Mutating a minibinder against an endodeoxyribonuclease

The target is an endodeoxyribonuclease from Alphaproteobacteria.

Target sequence: MTKYRNTYEARCAAQLGPEFAYEPLKLTYTITHTYLPDFVHVEDKRIVEAKGYWDADGRRLIRAVMAQNPDYNLEMWFQNPDLKISKGSATTYGDWCDRHGIAWRKGPAK

Starting binder sequence: GLSEEEVDELYRAFLQAFQQLLRRGAATTQKLRIAFFYIVYEIMGYDGDLTDEQEEFYDALFEAFLRRLRDRYRYYFQ

Every structure and outcome here comes from prediction, with no affinity measured.

The first binder mutant combines I34T, F37M and E56D, and scores about level with the starting design, which remains the parent sequence. In helix 2, T34 keeps isoleucine's packing on target M66 and A67, loses target I102, and hydrogen-bonds to the backbone of target H100 and G101. M37 holds target H100 but releases target R99, which gains a salt bridge with D56 in helix 3. The polar gains may offset the lost packing.

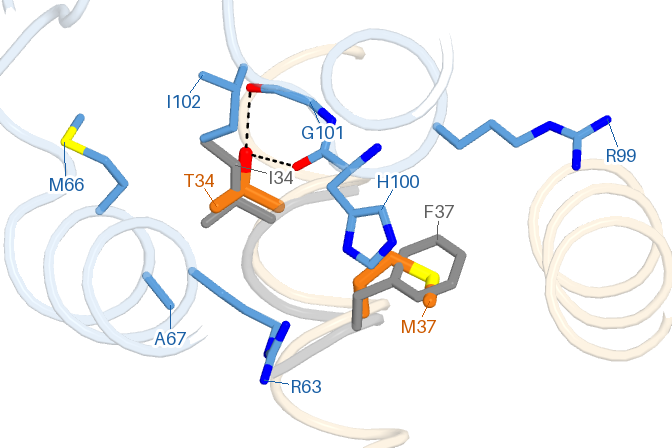
I34T and F37M near target M66, A67, R99 and H100, with old side chains gray, new ones orange and target residues blue. Throughout, dashed lines are the polar contacts of just the one model drawn; the description keeps to bonds found in a majority of the models.

Y38F with E55R makes the modelled interaction far weaker. In the parent sequence, Y38 hydrogen-bonds to target Q68, and E55 to target H100. The mutant cannot be placed reliably, so any explanation is tentative: phenylalanine lacks the bonding hydroxyl, and arginine would bring positive charge close to target R99.

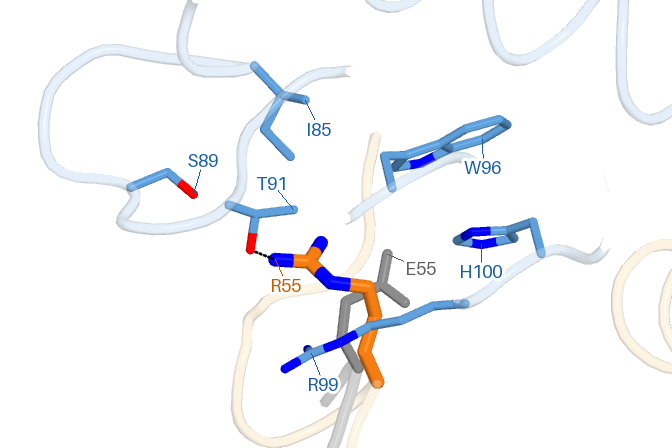
E55R beside target W96, R99 and H100.

The F37Q and D49G mutant scores far below the parent sequence. It removes a ring that lies against target R99 and H100, and a loop carboxylate that pairs with target R59. Either loss could matter, as could glycine's flexibility, but the mutant's position on the target is too uncertain to tell.

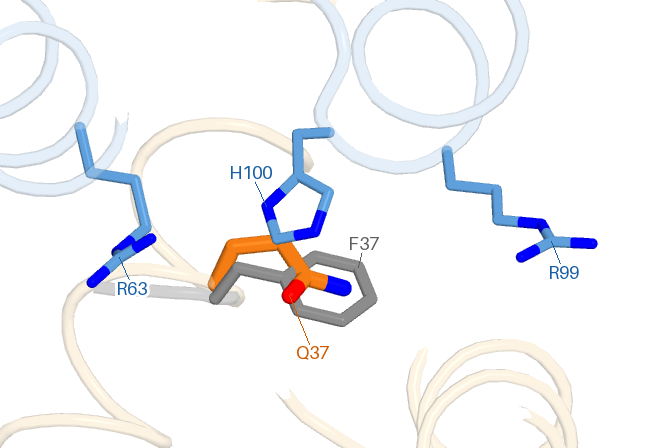
F37Q with target R63, R99 and H100.

Together, R33K, D49N and D52A weaken the modelled interaction. K33 still reaches the backbone of target R99, while neutral N49 trades the salt bridge to target R59 for hydrogen bonds. In helix 3, A52 loses all of aspartate's hydrogen bonds to the target loop at S89, A90 and T91. New salt bridges from binder E55 and D59 to target R99 apparently cannot compensate.

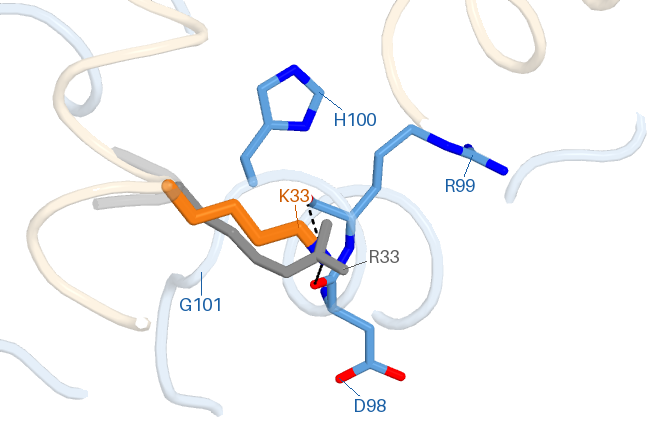
R33K alongside target D98, R99, H100 and G101.

With R24Q, Y41E and D59Y, the binder scores below the parent sequence. Q24 in helix 1 gives up the salt bridge to target D71, and Y59 only grazes target R99. E41 replaces tyrosine's packing on target R63 with salt bridges to target R60 and R63, so adding charge pairs does not guarantee a net gain.

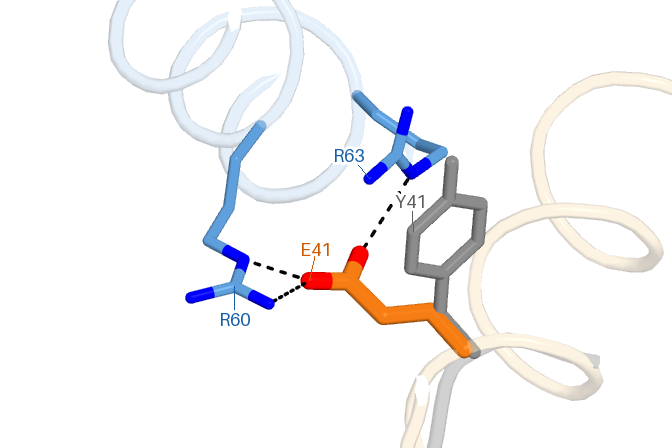
Y41E next to target R60 and R63.

L21T and I34M leave the modelled interaction much weaker. The shorter T21 no longer rests on target P70. Where isoleucine touches target M66, A67, G101 and I102, methionine retains only the first, suggesting that a long, flexible side chain fits this patch poorly.

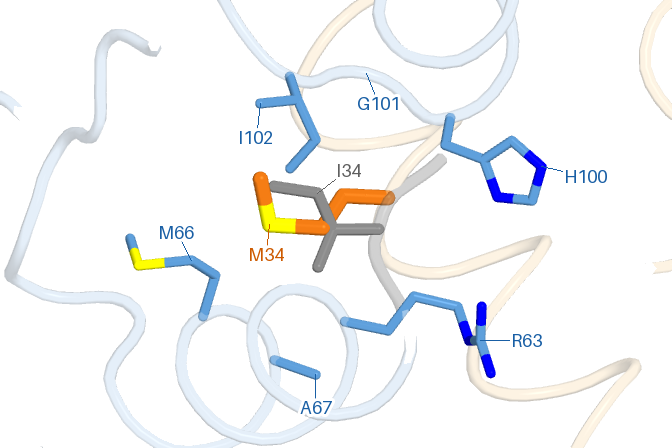
I34M among target M66, A67, G101 and I102.

A mutant carrying R24H, Q30H and F37S scores far below the parent sequence. H24 loses target P70 and D71, H30 scarcely reaches target G101, and binder L21 also leaves target P70. S37 hydrogen-bonds to target H100, but is probably too small to replace the ring's packing.

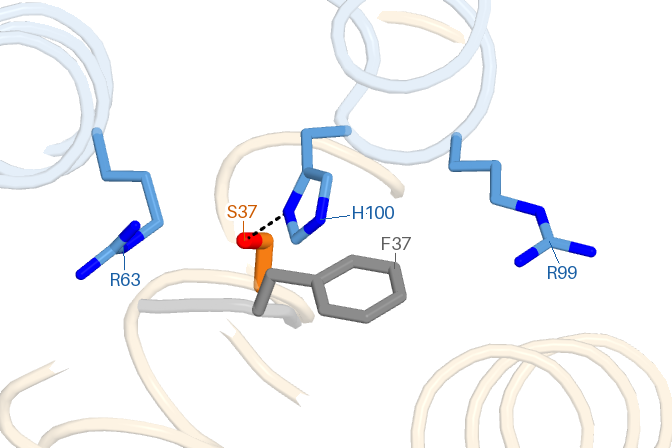
F37S near target R63, R99 and H100.

With A35Q and D47E, the modelled interaction gets stronger. Alanine at position 35 in helix 2 has no stable contact, whereas glutamine packs against target A67 and hydrogen-bonds to its backbone. In the loop, E47 loses aspartate's salt bridge to target R60. The glutamine is the likelier source of the gain, though neither change is tested alone. Both mutations enter the parent sequence.

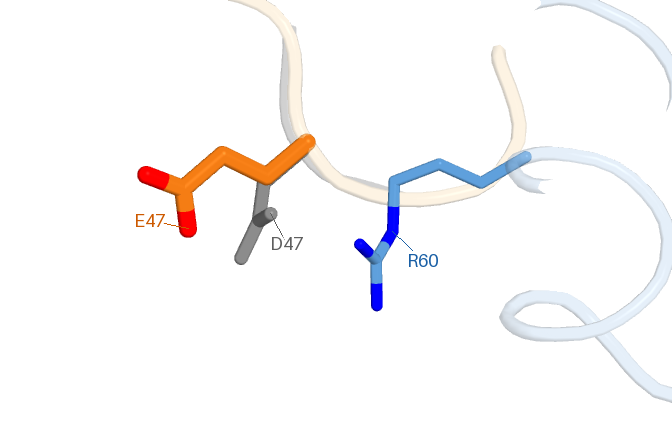
D47E beside target R60.

L22A with E42Q scores about the same as the new parent sequence, and neither is kept. These positions, in helices 1 and 2, make no lasting target contact before or after mutation, which probably explains their tolerance.

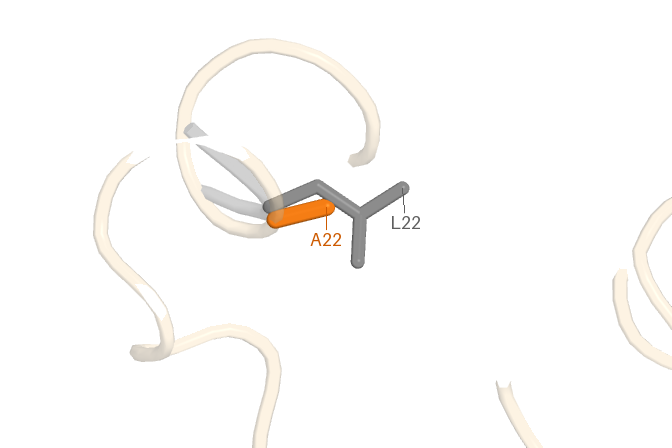
L22A, with no target residue near enough to draw.

Combining Q30F, Q35L and E47D weakens the modelled interaction sharply. Position 30 shifts from target G101 to target A103, and binder L21 loses target P70. L35 still touches target A67 but has no amide to bond with its backbone. Restoring D47 does not restore the salt bridge to target R60, so little appears to offset these losses.

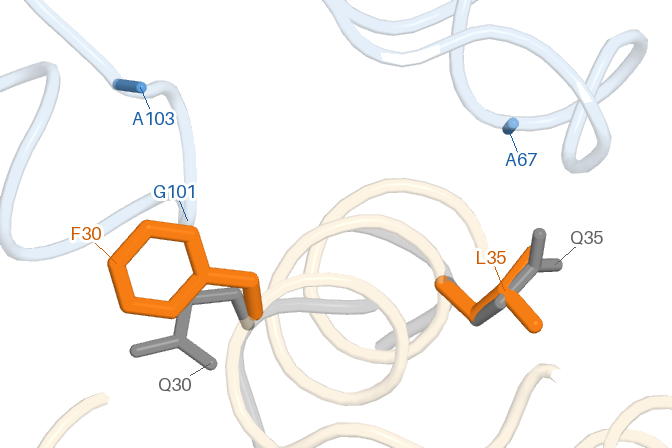
Q35L and Q30F with target A67, G101 and A103.

The R33T and E55V mutant scores below the parent sequence. T33 lies against target H100 and G101 but lacks arginine's hydrogen bond to the backbone of target R99. V55 loses target H100, and binder D52 loses its hydrogen bond to target S89. The shorter side chains seem to thin this polar network.

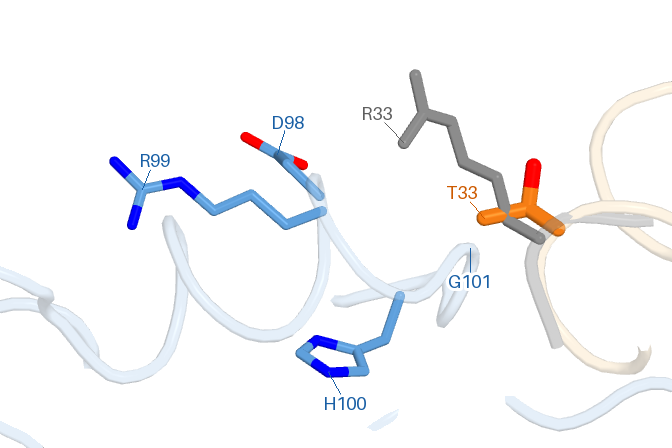
R33T near target D98, R99, H100 and G101.

A26L, Q30R and I34V together score above the parent sequence. In the loop before helix 2, leucine reaches target P70 and D71, where alanine has no stable contact. R30 keeps target G101 and extends to target A103. V34 gives up target I102 but holds target M66, A67 and G101. The broader packing plausibly outweighs that loss and binder R24's departure from target P70. All three mutations join the parent sequence.

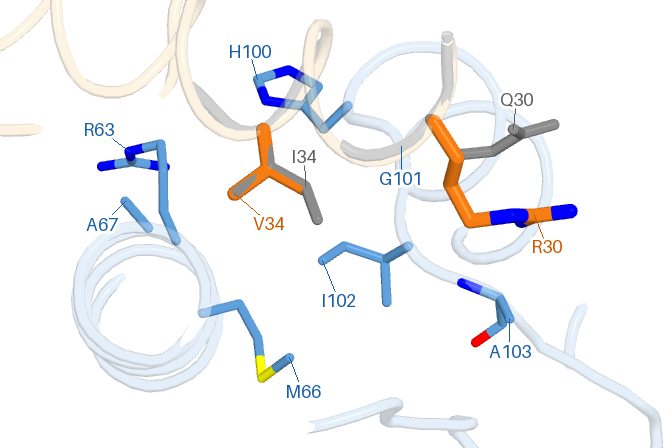
I34V and Q30R among target M66, A67, G101, I102 and A103.

The modelled interaction becomes far weaker with F37I, E47I and E55K. I37 retains target H100 but not target R99, and position 47 stays marginal. K55 loses the hydrogen bond to target H100 and sets a positive charge against target R99. Repulsion is a reasonable suspect here, as with E55R.

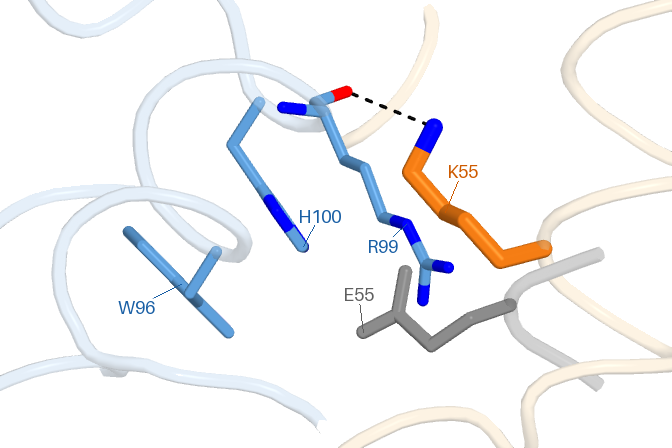
E55K beside target W96, R99 and H100.

Pairing R24Y with K31F puts the score far below that of the parent sequence. Y24 forfeits the salt bridge to target D71. In helix 2, K31 donates hydrogen bonds to target N73 and the backbone of target P70 and Y72, and a phenyl ring can replace none of them. This patch appears to need polar partners.

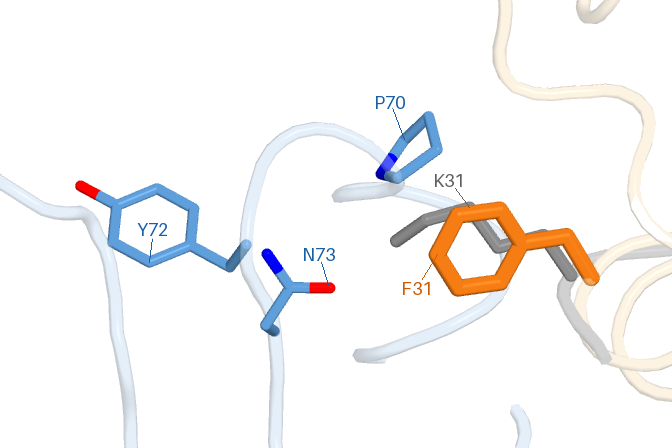
K31F with target P70, Y72 and N73.

T29V and F37M leave the modelled interaction essentially unchanged, and the parent sequence stands. Neither residue at position 29 engages the target steadily. M37 again keeps target H100 without target R99, suggesting that methionine can stand in for the ring. Binder K31 and R33 each lose a hydrogen bond to the target backbone at little apparent cost.

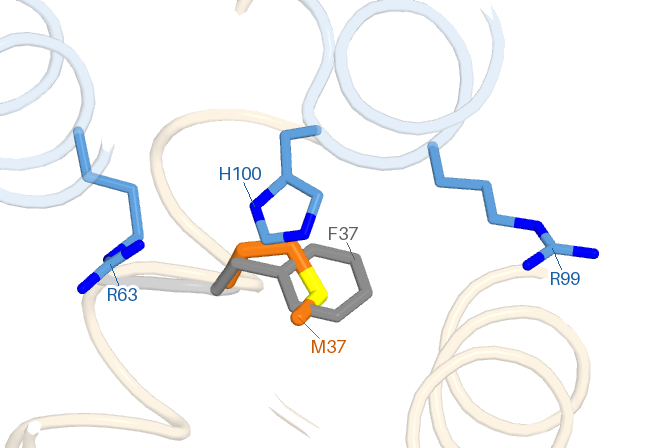
F37M alongside target R63, R99 and H100.

The L22V, L50A and E55L mutant scores roughly level with the parent sequence and is not carried forward. Positions 22 and 50 remain without stable target contacts. L55 loses target H100 but packs against target R99 and bonds to it through the binder backbone, while binder R24 and R33 gain packing. An acid at position 55 therefore seems dispensable in this setting.

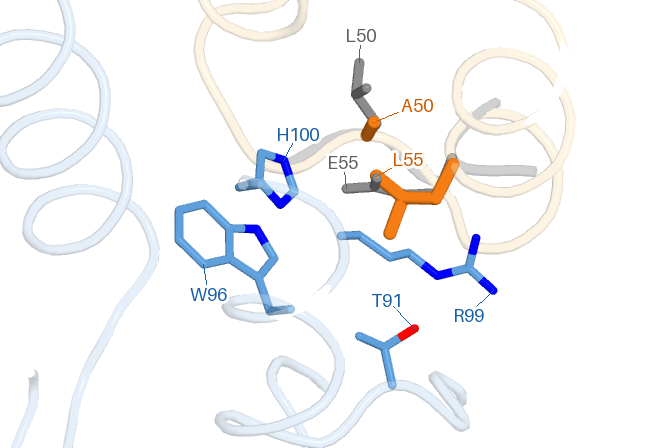
E55L and L50A near target T91, W96, R99 and H100.

With R30I, Q35N and D52E, the modelled interaction gets much weaker. I30 preserves arginine's packing partners. N35, one methylene shorter than glutamine, misses the backbone hydrogen bond to target A67. E52, one methylene longer than aspartate, keeps the bond to target A90 but loses target S89 and T91. Reach probably matters at both sites even when the functional group is conserved.

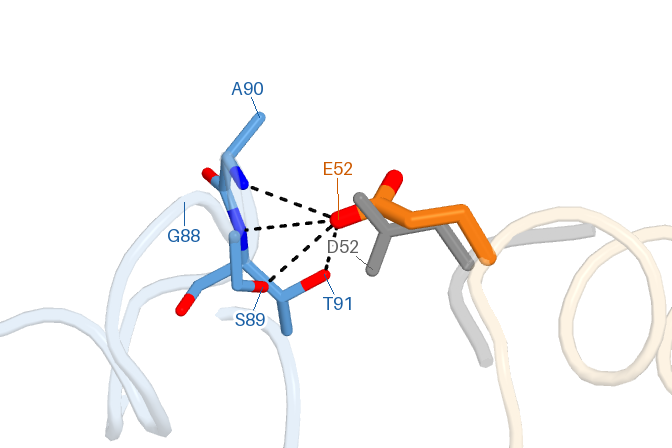
D52E beside target G88, S89, A90 and T91.

R24Y, V34L and F37W give a mutant that scores below the parent sequence. Y24 again loses the salt bridge to target D71. L34 gains target I102 at the expense of target A67 and G101. W37 keeps both of phenylalanine's partners and adds a hydrogen bond to the backbone of target R99, so the cost may lie with the other mutations.

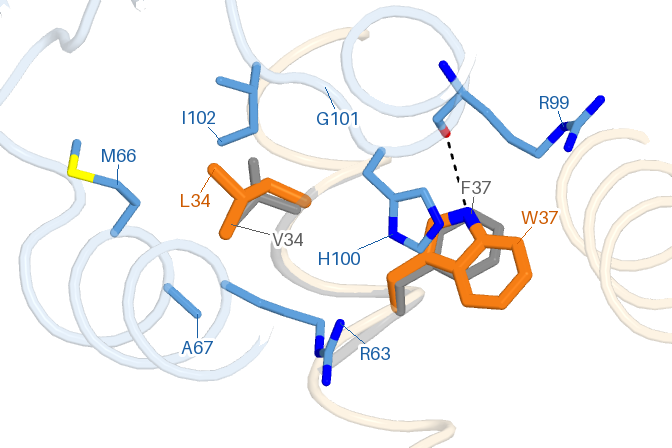
V34L and F37W among target M66, A67, R99, H100 and I102.

The best design overall carries A26L, Q30R, I34V, Q35 from A35Q, and D47E, and its modelled interaction is stronger than that of the starting binder, with a confidently predicted interface.

Final binder sequence: GLSEEEVDELYRAFLQAFQQLLRRGLATTRKLRVQFFYIVYEIMGYEGDLTDEQEEFYDALFEAFLRRLRDRYRYYFQ

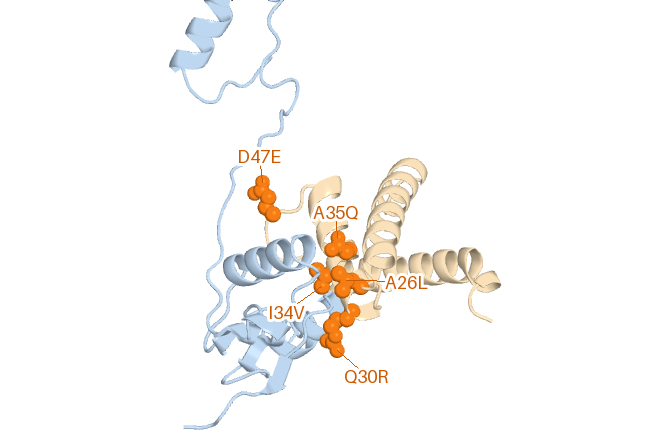
The final complex, with the target pale blue, the binder pale orange and side chains that differ from the start as orange spheres.

The predictions favor an interface centered on binder helix 2, although each preference is inferred from mutations made in groups. Position 34 suits a compact, beta-branched residue against target M66 and A67, and position 35 a glutamine that reaches the backbone there. Phenylalanine or methionine at 37 covers target H100, while binder K31, R33 and Y38 supply hydrogen bonds. Binder L21 and L26 provide nonpolar packing on target P70, binder R24 pairs with target D71, and binder R30 spans target G101 and A103. Aspartates at 49 and 52 meet target R59 and the target's S89 to T91 loop, respectively.

The predictions disfavor positive charge at binder position 55, aromatic replacements at 24 and 31, methionine or leucine at 34, and serine or glutamine at 37. They also argue against changing side-chain length at 35 and 52, where seemingly conservative mutations lose hydrogen bonds.